# Side-chain variation in a minibinder against a SnoaL-like domain-containing protein

A lone cysteine lies among the largely nonpolar strand residues that form the binding site on the target, a SnoaL-like domain-containing protein. A 72-residue minibinder lays two helices across this surface. All structures and binding effects described here are computed, not measured in a laboratory.

Target sequence: MNKYQKLLHETYVLTGEGKLDAFKTYLSKNVSWTEAAVFPYAGTYIGPDEVVKNVHERLGTEWDDYSAKDEIYAFNNNTVIVYGKYSGTYKATGKSFIADFCHLYKFDENDKVKKFIQIVDSATVNEVLS

Starting binder: MSLEEIYRAKLRQLLDQLERAREEIEEPGGKSGNEENRIIIEAVVRIVNKEKETLYEKYERKKREERRRRGQ

Structure prediction before any mutation:
Amino acid sequence: MNKYQKLLHETYVLTGEGKLDAFKTYLSKNVSWTEAAVFPYAGTYIGPDEVVKNVHERLGTEWDDYSAKDEIYAFNNNTVIVYGKYSGTYKATGKSFIADFCHLYKFDENDKVKKFIQIVDSATVNEVLS
Amino acid sequence: MSLEEIYRAKLRQLLDQLERAREEIEEPGGKSGNEENRIIIEAVVRIVNKEKETLYEKYERKKREERRRRGQ
Repeated sequence: MNKYQKLLHETYVLTGEGKLDAFKTYLSKNVSWTEAAVFPYAGTYIGPDEVVKNVHERLGTEWDDYSAKDEIYAFNNNTVIVYGKYSGTYKATGKSFIADFCHLYKFDENDKVKKFIQIVDSATVNEVLS
Repeated sequence: MSLEEIYRAKLRQLLDQLERAREEIEEPGGKSGNEENRIIIEAVVRIVNKEKETLYEKYERKKREERRRRGQ
């Protein structure tokens, strides 16, 4: 199995379990983390603390059973794209969804994530918000 | 920033994301894992196209709401 696949699968497990301090150790200090433009948490966040604060803490607070299932991996040098499915229930409405995502990761020379770009079916996600 | 400027900035961001994904996976060395790469690139294109439609609908709805308020 590709070493990056092992690392990234662990990050999906950790964030799914709410183990955010452990998750941050997989990120470069200067990681650039971009959430999709139409997604509720849209923006580019710099550094592990800003990523967790603006994305993963909000996912944990605002959603029940929010999950990212990593299904297919593609590799090119230090770049990985992961295709998978998000699912969850928005607490405020009680509505549930399943939506496709693609995550683009780039790794630095220390095998830390230095760049993340989310591509996601935001329309499906946004339907459950009201 | 105007509604049009916001829309165009978000559209550019989506197009940049698509270009980066294609460049990173379709480089000459991409023959290894080629079927997975193809599936993922097709999924990226599908998802980005849906995002563009969603963004356009939101922009058009906000424009109609602004015209109605000014017409009051």

Each mutant is compared with the current lead, initially the starting binder.

## E24R/A43D/K50Y

Within the binder, the E24R/A43D/K50Y change decreases predicted affinity. In the lead, Glu24 and Lys50 form salt bridges with target Lys106 and Asp121, while Ala43 rests on target Tyr83. The mutant cannot be placed reliably; disrupted charge pairing is plausible, but no edit is isolated.

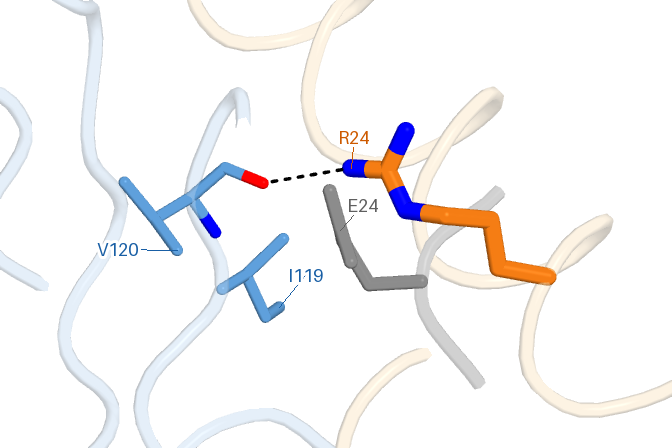
E24R near target Ile119 and Val120, with the old binder overlaid on the new pose (old side chain gray, new orange, target blue). Throughout, dashed lines are the polar contacts of just the one model drawn; the description keeps to bonds found in a majority of the models.

## E51W

With E51W, modelled binding deteriorates. Binder Glu51 touches target Val38, Val120 and Ser122, hydrogen-bonding to the serine. Tryptophan may be too bulky here, although its placement is uncertain.

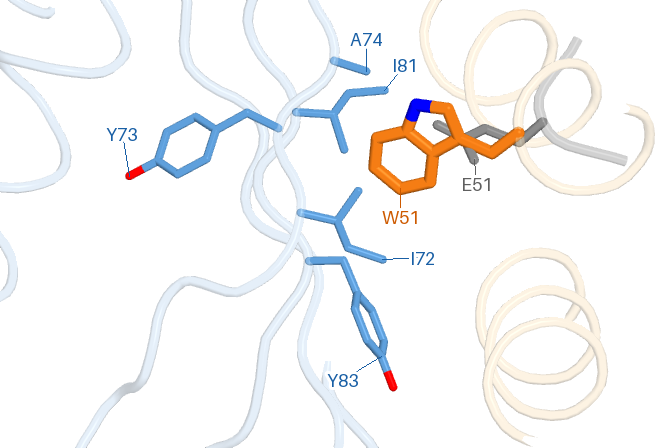
E51W, with the old binder overlaid on the new pose, near target Ile72, Tyr73, Ala74, Ile81 and Tyr83.

## A21M/I47Y/T54M

For the A21M/I47Y/T54M mutant, computed affinity declines. Originally, Ala21 grazes target Ile81 and Leu104, Ile47 sits against target Asp100, Phe101, Ile119 and Val120, and Thr54 meets target Ala123. Three larger side chains may crowd the interface, but no dependable pose emerges to confirm this.

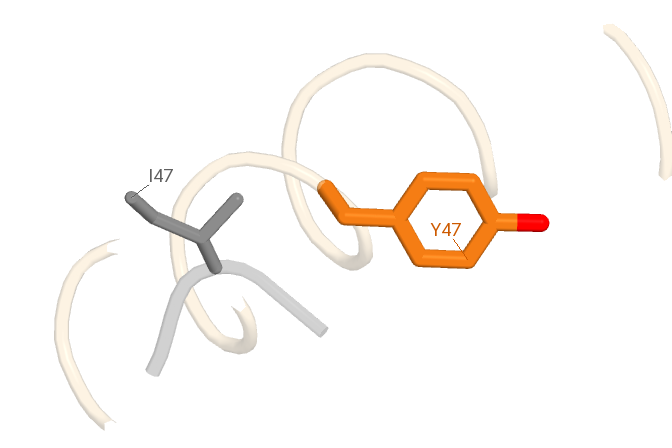
I47Y, with the old binder overlaid on the new pose and no target residue close enough to draw.

## Q13E/E24F/K50R

The Q13E/E24F/K50R change increases predicted affinity, and this mutant becomes the current lead. Phe24 gives up the salt bridge to target Lys106 but spreads over target Ala74, Phe75, Asn76, Thr79, Val80 and Ile81, keeping the backbone hydrogen bond to Asn76. Glu13 settles against target Ala37, and Arg50 preserves the lysine's contacts. Burial of the aromatic ring is a likely contributor, though the edits act together.

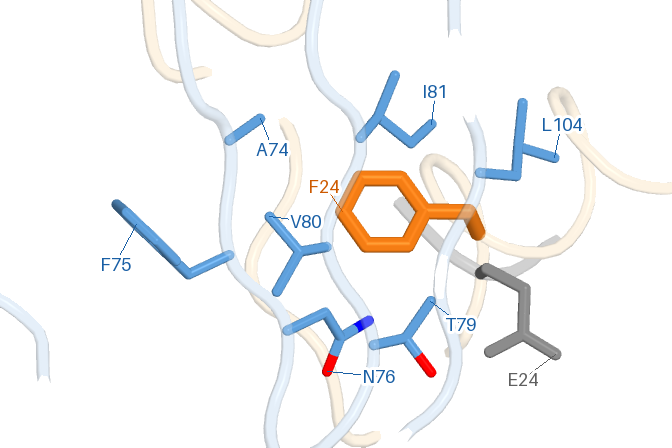
E24F among target Ala74, Phe75, Asn76, Thr79, Val80 and Ile81.

## Q17F

With Q17F, predicted binding improves greatly, and the edit is carried forward. Gln17 contacts only target Ile119, whereas Phe17 also reaches target Cys102, Leu104, Ile117 and Gln118. The ring appears to cover a hydrophobic patch poorly served by a polar amide.

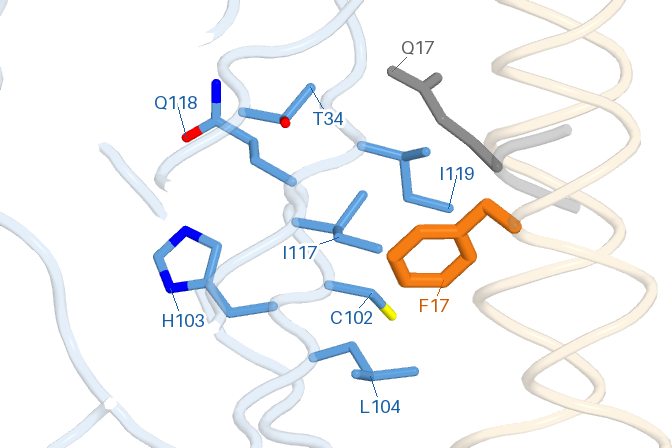
Q17F among target Cys102, Leu104, Ile117, Gln118 and Ile119.

## K10I

For the K10I mutant, computed affinity declines sharply. Ile10 touches target Ala37 and Val38 but cannot reproduce the lysine's hydrogen bond to the Ala37 backbone. At this loop, the polar bond seems worth more than added nonpolar contact.

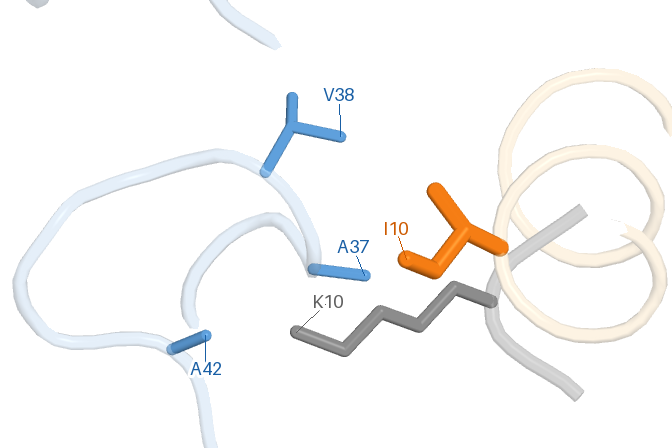
K10I beside target Ala37, Val38 and Ala42.

## E23R

The E23R change increases the binder's predicted affinity and joins the current lead. Neither side chain makes a lasting target contact. Elsewhere, binder Val48 gains contact with target Ile119, while binder Arg20 leaves target Ile117. These shifts do not clearly explain the gain.

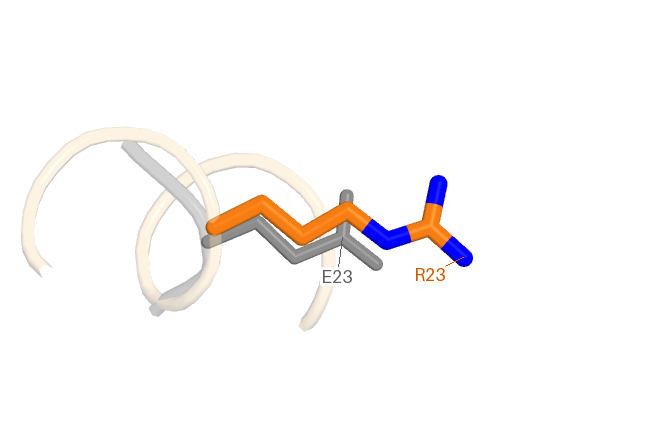
E23R, with no target residue close enough to draw.

## G29N

With G29N, modelled binding holds about steady, so the lead keeps glycine. Either residue in this binder loop only brushes target Asn76 and Asn77. A new backbone hydrogen bond between binder Lys31 and target Phe75 brings no evident net benefit.

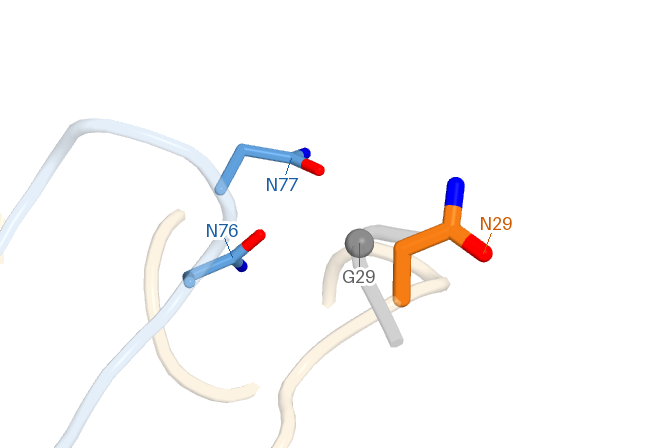
G29N beside target Asn76 and Asn77.

## F17I/I47V

For the F17I/I47V mutant, predicted affinity falls steeply, and its binding position is uncertain. The edits shrink two binder side chains that both rest on target Ile119 and nearby strand residues. Either or both may leave that surface underfilled.

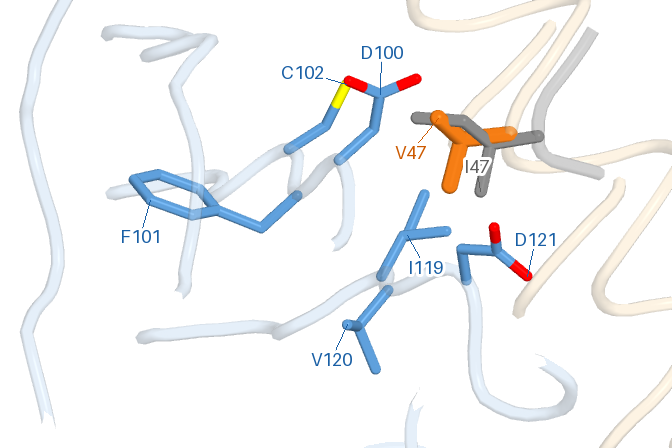
I47V near target Asp100, Phe101, Cys102, Ile119, Val120 and Asp121.

## L55M

The L55M change greatly decreases predicted affinity. Methionine contacts target Val38 as leucine does, but binder Val48 and Glu51 lose touch with target Ile119 and Val38, respectively. Branched leucine may seat the helix better, although the contacts scarcely explain so large a loss.

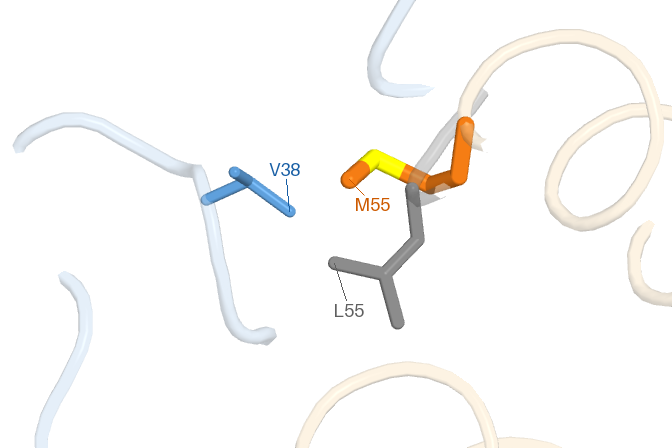
L55M beside target Val38.

## E13Q/I25F

With E13Q/I25F, computed binding improves, and both edits enter the current lead. The restored Gln13 keeps contact with target Ala37, adds target Thr34 and hydrogen-bonds to the backbone of target Glu35, plausibly through the amide donor that glutamate lacks. Phe25 reaches target Ala74 and Ile81, whereas Ile25 in the preceding lead has no stable contact. Either edit could supply the gain.

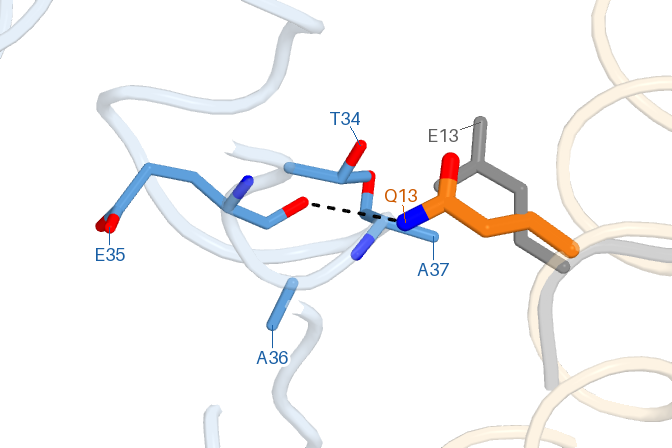
E13Q beside target Thr34, Glu35, Ala36 and Ala37.

## D16F/F17M

For the D16F/F17M mutant, modelled affinity declines sharply. Asp16 only skims target Ile117, and Phe16 finds no steady partner. Met17 retains target Leu104, Ile117 and Ile119 but loses Cys102 and Gln118. Reduced coverage at position 17 is the likelier cause, though it is not isolated.

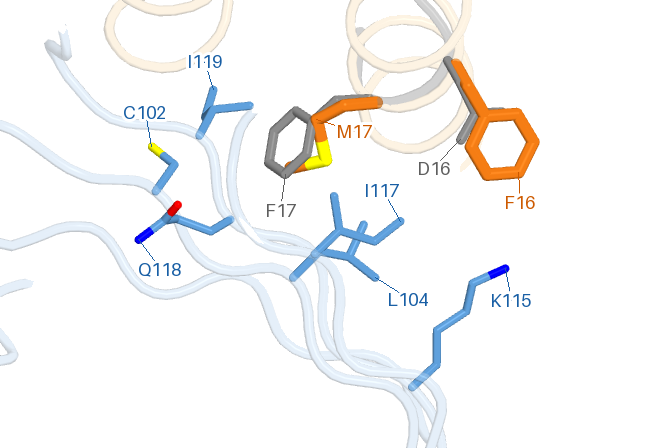
D16F/F17M near target Cys102, Leu104, Lys115, Ile117, Gln118 and Ile119.

## L14M/F24V

The L14M/F24V change greatly decreases predicted affinity. Binder position 14 has only marginal target contact with either residue. Val24 keeps the backbone hydrogen bond to target Asn76 but no longer reaches target Phe75 or Val80, and binder Gln13 loses its bond to target Glu35. Valine may be too small, although Met14 could also contribute.

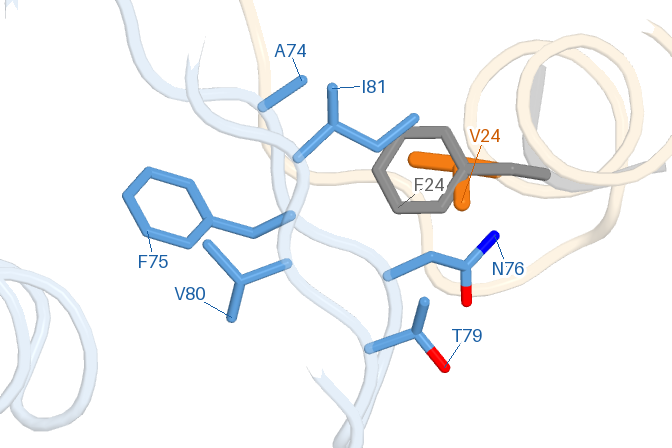
F24V among target Ala74, Phe75, Asn76, Thr79, Val80 and Ile81.

## F17L/R50Q

With F17L/R50Q, predicted binding deteriorates severely, leaving no trustworthy pose. The edits remove both the ring over target Cys102 and the charge paired with target Asp121; their costs cannot be separated.

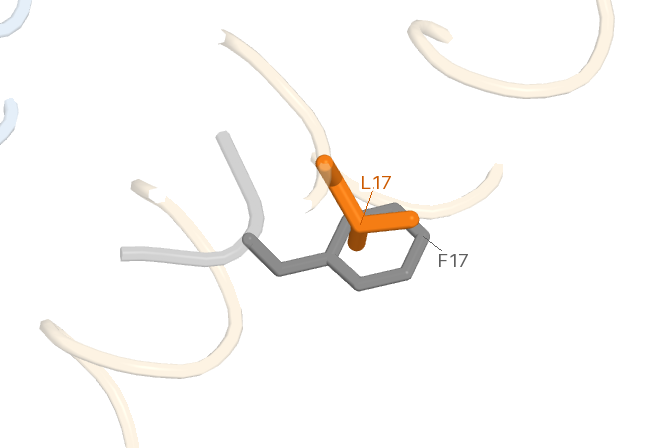
F17L, with the old binder overlaid on the new pose and no target residue close enough to draw.

## V48F

For the V48F mutant, computed affinity drops steeply. Val48 rests on target Ile119, which the larger phenylalanine hardly reaches. Binder Val44 also loses that residue, Glu51 leaves target Val38, and Gln13 loses its bond to target Glu35. The ring may therefore disturb how both helices sit.

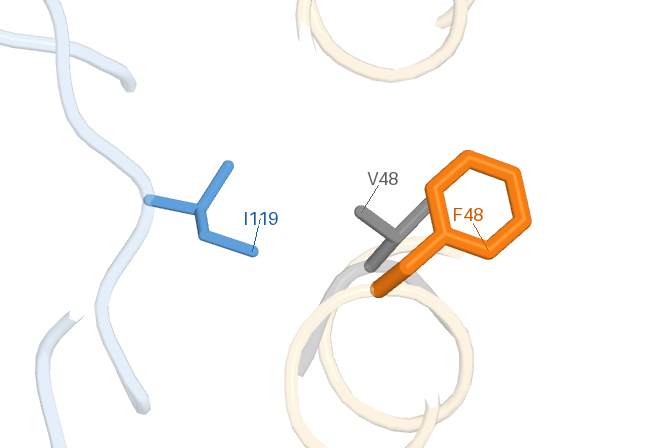
V48F beside target Ile119.

## Q13E/I40G/E51L

The Q13E/I40G/E51L change greatly decreases predicted affinity, and the complex cannot be modelled with confidence. In the lead, Gln13 and Glu51 hydrogen-bond to target Glu35 and Ser122, while Ile40 covers target Ile72, Tyr73, Ala74 and Ile81. All three interactions are probably compromised, and glycine may also destabilize the helix.

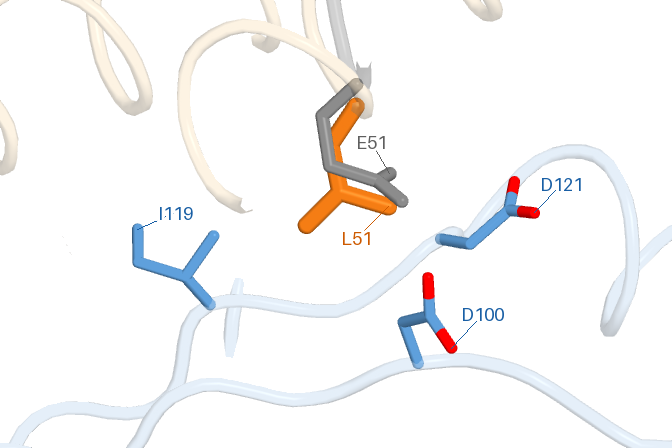
E51L, with the old binder overlaid on the new pose, near target Asp100, Ile119 and Asp121.

## The resulting design and what the target favors

The best design overall is the lead obtained with E13Q/I25F. It differs from the start by Q17F/E23R/E24F/I25F/K50R, has a confidently modelled interface and is predicted to bind far better.

Final binder: MSLEEIYRAKLRQLLDFLERARRFFEEPGGKSGNEENRIIIEAVVRIVNREKETLYEKYERKKREERRRRGQ

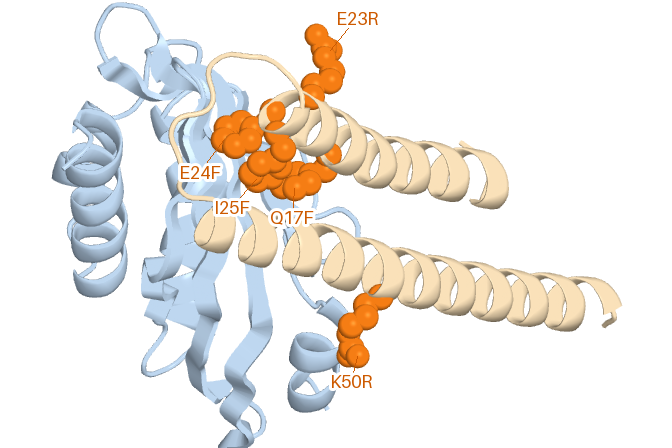
The final complex, with the target pale blue, the binder pale orange and side chains that differ from the start as orange spheres.

The predictions favor aromatic coverage of the target's strands by the binder's first helix. The clearest case is Phe17, over target Cys102, Leu104, Ile117 and Ile119. Phe24 and Phe25, around target Ala74 and Ile81, are supported only in combination with other edits. On the second helix, the predictions favor branched aliphatic residues: Val48 and Leu55 and, less directly, Ile40 and Ile47.

At the target's loops, the favored binder side chains are mostly polar: Lys10 for the backbone of target Ala37, Glu51 for target Ser122, and probably Gln13 for the backbone of target Glu35 and a positive residue at position 50 for target Asp121. Binder Arg23 is also favored, without a clear structural reason. The predictions argue against replacing these polar partners with hydrophobic residues, shrinking the rings at positions 17 and 24, or forcing large aromatics into positions 48 and 51.